The starting design is a nanobody (VHH) that sits against a PPOX class F420-dependent oxidoreductase from Actinomycetota, mainly through CDR3. All structures and outcomes here come from computational prediction, not from binding experiments.

Target sequence: MDIDALARAKYLSLTTFKRDGSAVATPVWLVREDDALLVITHGSSAKVRRIRNDPHVLLAPCDARGRMKGEQIAGLAVLQDPVETERITALIRKRYGLLGWMLTRRGSDDRTGIRISVG

Starting design: QVQLVESGGGLVQAGGSLRLSCAASGRTFGISNMGWYRQAPGKQRELVAAINSDGDTLYGDFVKGRFTISRGNAKNTVYLQMNSLSVEDTAVYYCAAGGTDDLFFLAALPDLWDYWGQGTQVTVSS

Backbone model:
């Protein structure tokens, strides 16, 4: 499993870790840019706090309910500033069309982009 | 296999407060998310608030800080504290539960919610 296979997935299972080492997996929407995956999520979410504490993540393709469709690969997640977050929002909207607009127009000013390098 | 029962609705004057409760019963093992939707006559059902297993919350734009979703200790009960109510808040309020543990997905894809309650009427008089 490599970044090409992950990038073709409609949904990505993003696993983040609590301070005690336990894992939490959630589905996210993604878009590829160069050798990275870009994700948008709610900035106040627990997954953002976990990434801030421990940027190591696991990635796998999944369905809308988060059921994984392959083996997990390691990644490194970097939280993005507001300017990059808006740029990533535009890329998500372009990839997912109406669904991407629904996600990014639900009135949350607290969105956070995440750039994930695979490796 | 899961029943959601809403309570706490009723008639309240504008500016007043109400607290809605939703209790899940039956095979509630593994319910990770709960939320509130509302539907006024002639309008589409819309998200009011949702809370996931991590305690993350998401609110509809119209809430503007007036409502607070919270969860009971057993995780099978969800509450909606509604303050500063106005006539525009008049609607049937529905509890929802289940689905995936990402609130953005649930907000965008409401069909992912596994269970829905029958609703409780909230009426705000001027």
């Amino acid at each position: 499993m490599d970044i090409d296979a992950l990038a073709r997935a409609k949904y990505l299972s993003l696993t983040t870790f609590k301070r005690d080492g336990s894992a939490v997996a959630t589905p996210v929407w993604l878009v590829r840019e160069d050798d990275a995956l870009l994700v948008i999520t709610h900035g106040s979410s627990a997954k953002v706090r976990r990434i801030r504490n421990d940027p190591h993540v696991l990635l796998a393709p999944c369905d809308a309910r988060g059921r994984m469709k392959g083996e997990q690969i390691a990644g490194l997640a970097v939280l993005q500033d507001p300017v990059e977050t808006e740029r990533i929002t535009a890329l998500i909207r372009k990839r997912y069309g109406l669904l991407g607009w629904m996600l990014t127009r639900r009135g949350s000013d607290d969105r956070t982009g995440i750039r994930i390098s695979v490796g | 296999q899961v029943q959601l029962v809403e309570s706490g609705g009723g008639l309240v004057q504008a500016g007043g407060s109400l607290r809605l409760s939703c209790a899940a019963s039956g095979r509630t093992f593994g319910i990770s998310n709960m939320g509130w939707y509302r539907q006024a006559p002639g309008k589409q059902r819309e998200l009011v608030a949702a809370i996931n297993s991590d305690g993350d919350t998401l609110y509809g734009d119209f809430v503007k800080g007036r409502f607070t979703i919270s969860r009971g200790n057993a995780k099978n009960t969800v509450y909606l504290q509604m303050n500063s109510l106005s006539v525009e808040d008049t609607a049937v309020y529905y509890c929802a539960a289940g689905g995936t543990d990402d609130l953005f997905f649930l907000a965008a894809l409401p069909d992912l919610w596994d269970y829905w309650g029958q609703g409780t009427q909230v009426t705000v008089s001027s």

Numbering is sequential along each chain and follows no antibody scheme. In CDR3, F104 lies against target T41, H42, L103 and R111, while F105 covers target Y11, P27, V28, W29 and A64. Binder L112 rests on target A64 and R65. Binder D54 (CDR2), D102 and D114 form salt bridges with target R50, K47 and R65, respectively.

The first candidate, T100->M in CDR3, is predicted to weaken binding greatly. Threonine sits against target P27 and R65, whereas the methionine variant cannot be placed reliably. The longer side chain may not fit, though there are no new contacts to confirm this.

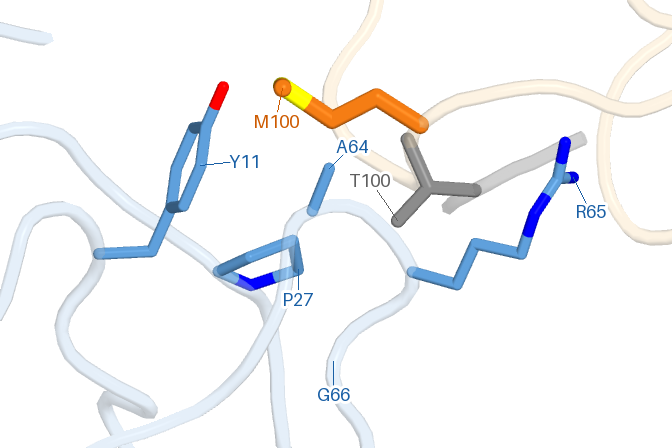
T100->M near target P27 and R65, with the old side chain gray, the new one orange and target residues blue. These views use one predicted model apiece and draw its polar contacts as dashes; the text counts only contacts that most of the models share.

F104->L leaves predicted affinity about the same. Leucine keeps the contacts with target T41, H42 and L103 but misses R111, and binder A108 leaves target W29. In this pose the aromatic ring seems to add little. The working design keeps phenylalanine.

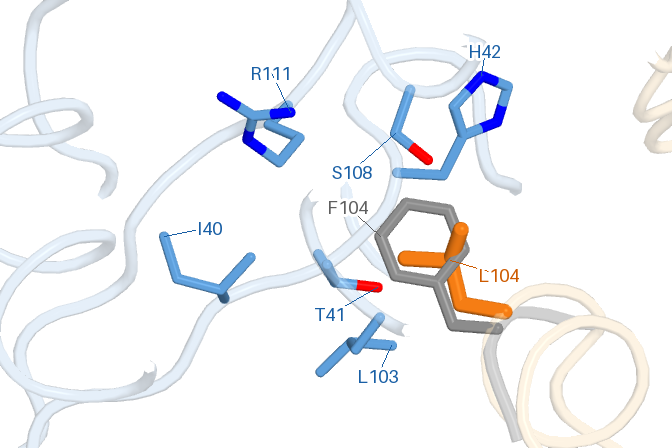
F104->L beside target T41, H42, L103 and R111.

A107->W, also in CDR3, is predicted to be harmless, but brings no gain. Alanine has no consistent partner, while tryptophan reaches target L103 and R106. Extra contact alone is apparently not enough, and the mutation is set aside.

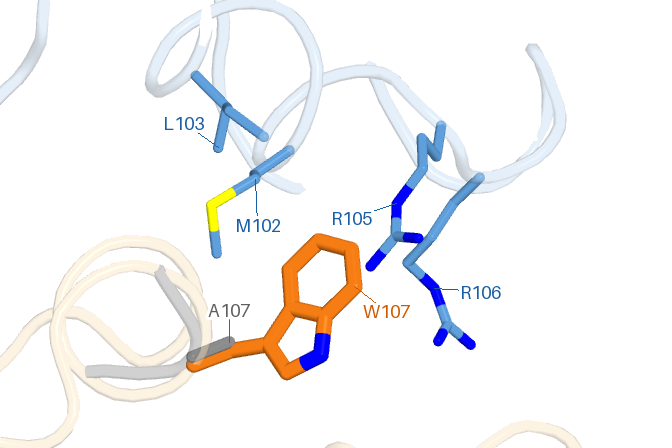
A107->W with target M102, L103, R105 and R106.

With D102->N, predicted affinity is higher. Aspartate touches target P27 and pairs with K47; asparagine instead makes a hydrogen bond to the P27 backbone. Its amide can donate to a carbonyl, which a carboxylate cannot, and this may outweigh the lost salt bridge. Binder D56, T100 and F104 also lose packing against target A46, P27 and T41, respectively. This candidate becomes the working design.

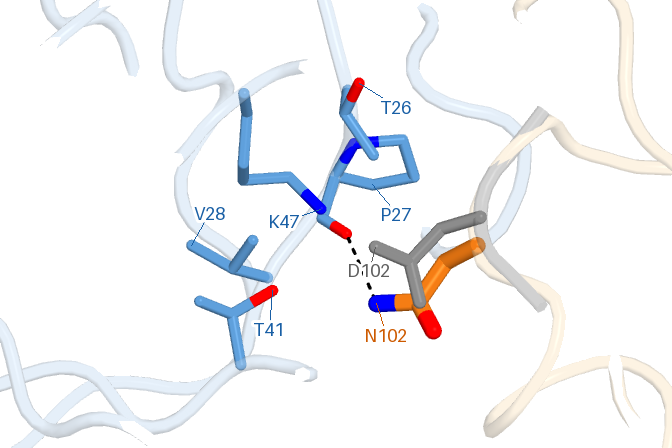
D102->N among target T26, P27, V28, T41 and K47.

L112->Q in CDR3 brings a large predicted loss. Glutamine retains the backbone hydrogen bond to target R65 and adds another hydrogen bond to it, but gives up leucine's packing against A64 and R65. Nonpolar contact with the alanine and the arginine's aliphatic stem probably matters more than a bond that water could also supply.

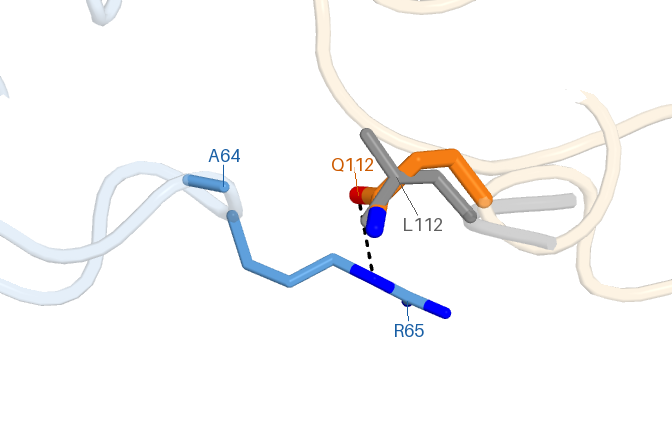
L112->Q next to target A64 and R65.

F105->D makes the modelled interaction much weaker. Phenylalanine covers target Y11, P27, V28 and W29, and with aspartate no dependable pose emerges. A likely cause is the cost of burying a charge against this largely hydrophobic patch.

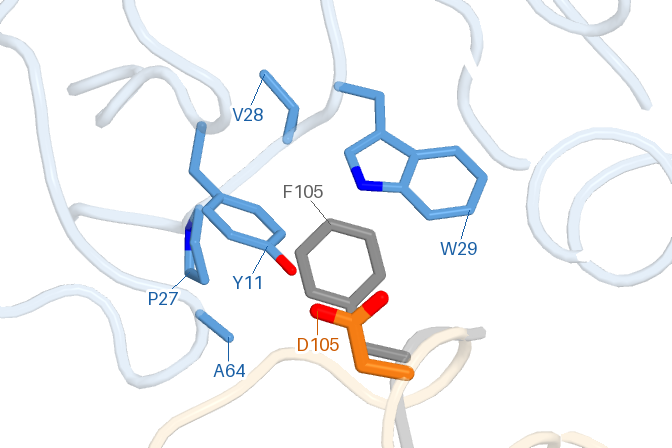
F105->D, laid onto the earlier design's pose, with target Y11, P27, V28 and W29.

F104->T is predicted to be neutral. Phenylalanine now touches target H42 and L103; threonine keeps only the latter, while binder N102 gains packing against target P27. The position still appears to contribute little in this pose, and the working design is unchanged.

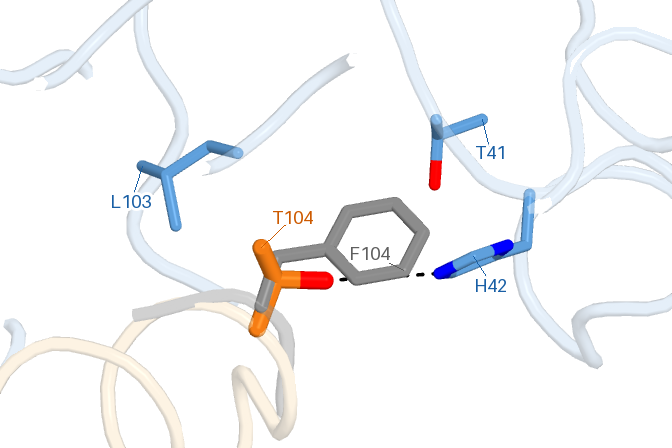
F104->T beside target T41, H42 and L103.

For T100->E, predicted affinity is far lower. Threonine lies against target R65, and although glutamate could in principle pair with that arginine, the variant has no trustworthy placement. Together with the methionine result, this suggests that the site suits a short, branched side chain.

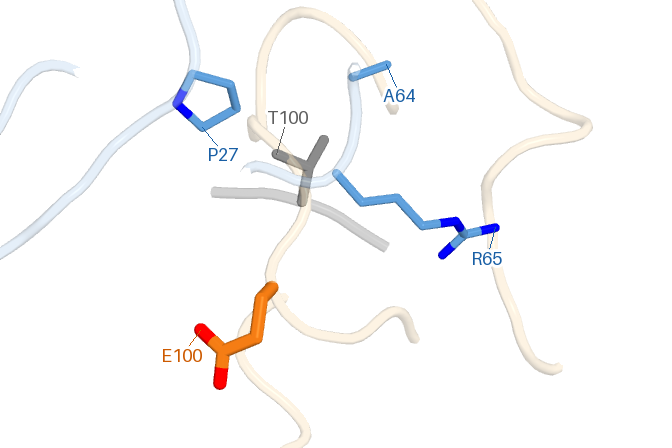
T100->E, overlaid on the earlier design's pose, near target P27, A64 and R65.

G99->S in CDR3 is predicted to be harmful. Glycine only grazes target R65, and serine makes no lasting contact, although binder F104 regains target T41. These contacts do not explain the loss; the loop may need glycine's backbone freedom.

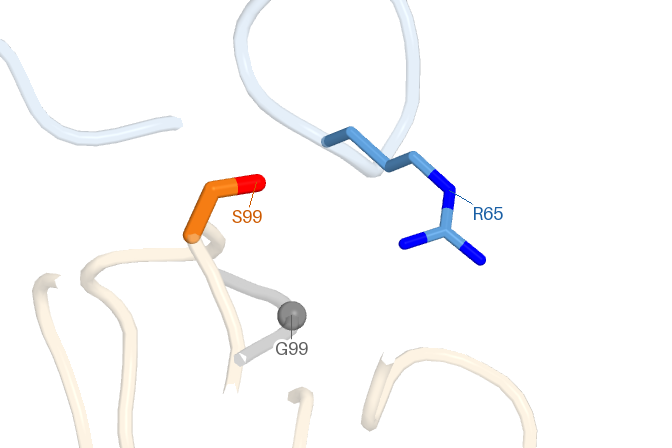
G99->S near target R65.

F104->L, now alongside N102, again produces no appreciable change in predicted affinity. Leucine holds on to target L103 and loses H42, much as threonine does. It is not carried forward.

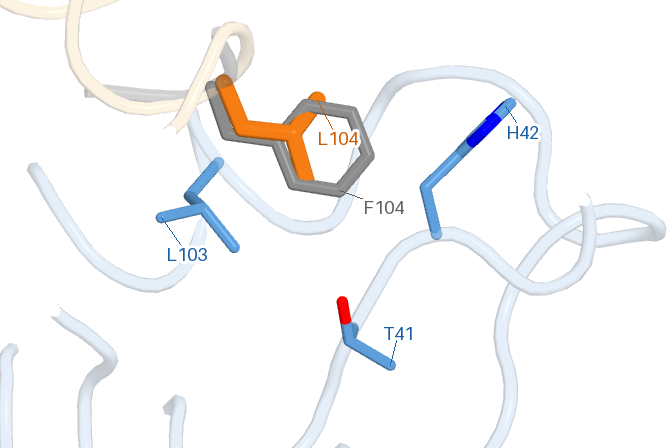
F104->L with target T41, H42 and L103.

F105->L brings a large predicted gain. Leucine keeps target Y11, P27 and W29, drops V28, and the nanobody shifts its pose. Binder D101 gains a hydrogen bond to target T26, binder T100 moves from target R65 to P27, and binder D56 trades its hydrogen bond to the target A46 backbone for packing against H42.

Binder F104 also leaves target L103 and now nestles among target W29, I40, T41, H42, W101, T104 and R111. A smaller but still hydrophobic residue at 105 plausibly lets the loop settle into this arrangement. The working design now carries D102->N + F105->L.

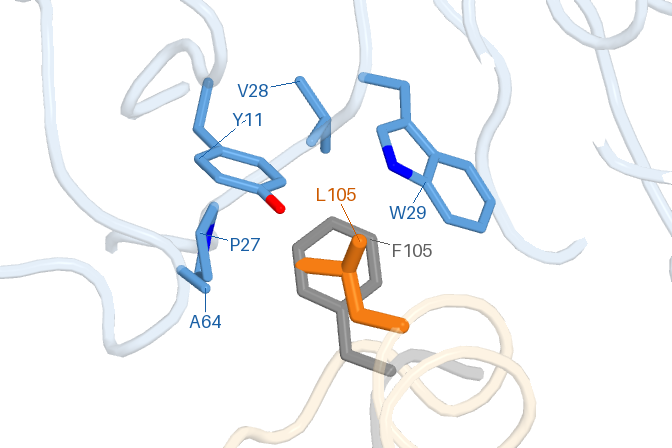
F105->L among target Y11, P27, V28, W29 and A64.

On this background, A107->W is predicted to weaken binding. Alanine just brushes target L103, whereas tryptophan leans on target M102 and R105. Some contacts appear elsewhere, but binder F104 loses target W29 and I40, and binder L103 loses target H42. The bulky ring may pull the loop partly out of its new seat.

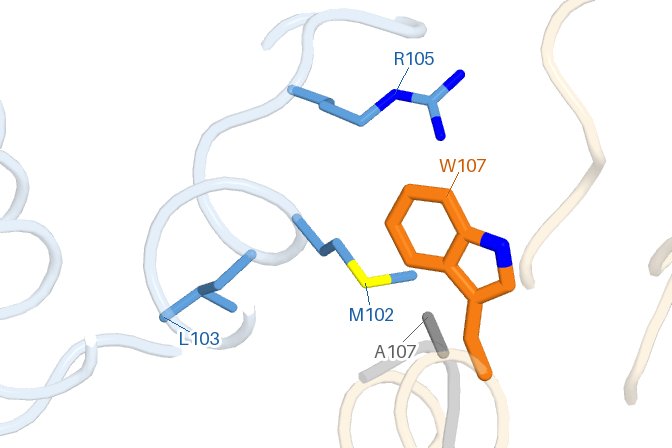
A107->W beside target M102, L103 and R105.

With L58->D in CDR2, the modelled interaction gets much weaker. Leucine rests on target L103; aspartate instead contacts target H42 and forms a salt bridge with R106. The pose shifts, and binder Y59 gains a backbone hydrogen bond to target R106, but binder D101 and D56 lose target T26 and H42, respectively. The new charge pair seems poor compensation for the disrupted arrangement.

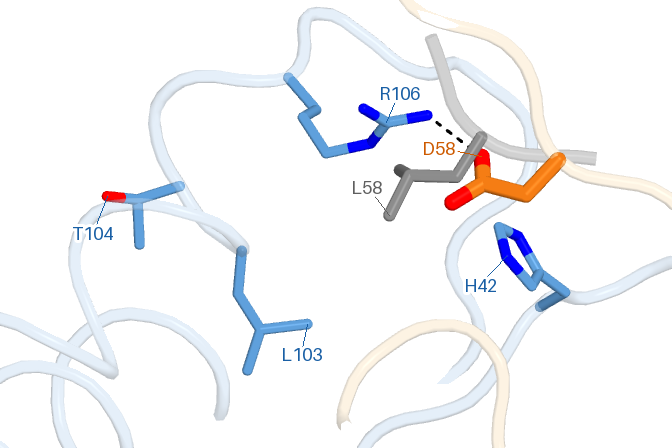
L58->D with target H42, L103, T104 and R106.

F104->L, this time next to L105, lowers predicted affinity sharply. Phenylalanine fills the pocket around target W29, I40 and W101, while leucine only skims target H42 and L103. The pose moves, and the bond from binder D101 to target T26 disappears. A previously neutral mutation is now costly, probably because the ring has a pocket to fill.

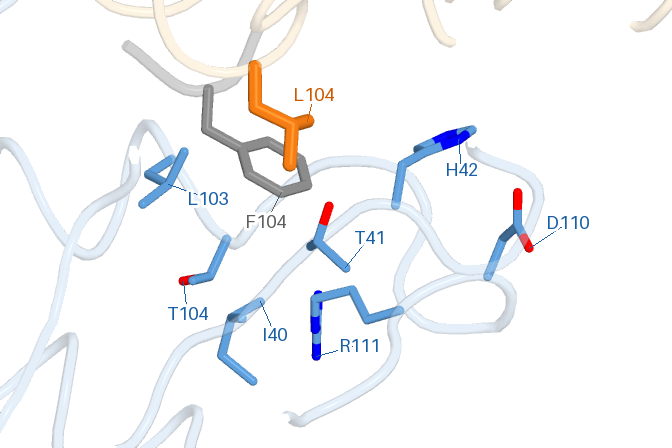
F104->L among target I40, T41, H42, L103, T104 and R111.

F104->V is predicted to be very harmful. Valine touches target W29, H42 and L103 but misses I40, T41, W101, T104 and R111. The pose shifts, with binder D56 and L103 both losing target H42. Like leucine, valine appears too small to replace the ring.

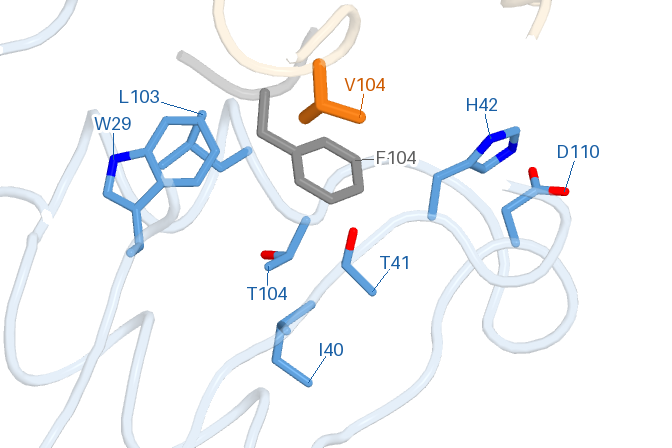
F104->V among target W29, I40, T41, H42 and L103.

The best design overall is D102->N + F105->L, with a confidently modelled interface and much higher predicted affinity than the start.

Final design: QVQLVESGGGLVQAGGSLRLSCAASGRTFGISNMGWYRQAPGKQRELVAAINSDGDTLYGDFVKGRFTISRGNAKNTVYLQMNSLSVEDTAVYYCAAGGTDNLFLLAALPDLWDYWGQGTQVTVSS

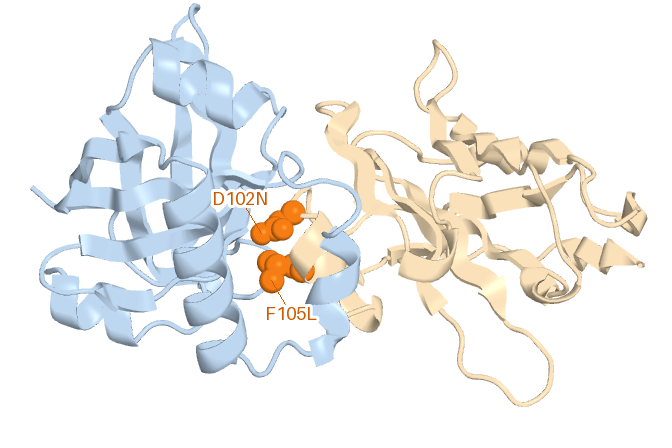
The whole final complex, with the target pale blue, the binder pale orange and the side chains changed by D102->N + F105->L as orange spheres.

Against this target, the predictions favor a hydrophobic CDR3 core: leucine at binder 105 on target Y11, P27 and W29, phenylalanine at binder 104 in the adjoining pocket, and leucine at binder 112 on target A64 and R65. Around it they favor asparagine at binder 102 bonding to the target P27 backbone, compact binder residues G99 and T100, and nonpolar binder L58 on target L103. The polar contacts of binder D54, D101 and D114 are part of the final interface, but their contributions are untested.

On the binder, the predictions disfavor long side chains at 100, aspartate at 58 or 105, glutamine at 112 and serine at 99. Once L105 is present, they also disfavor tryptophan at 107 and smaller residues at 104, so a mutation tolerated in one pose needs checking again when the pose changes.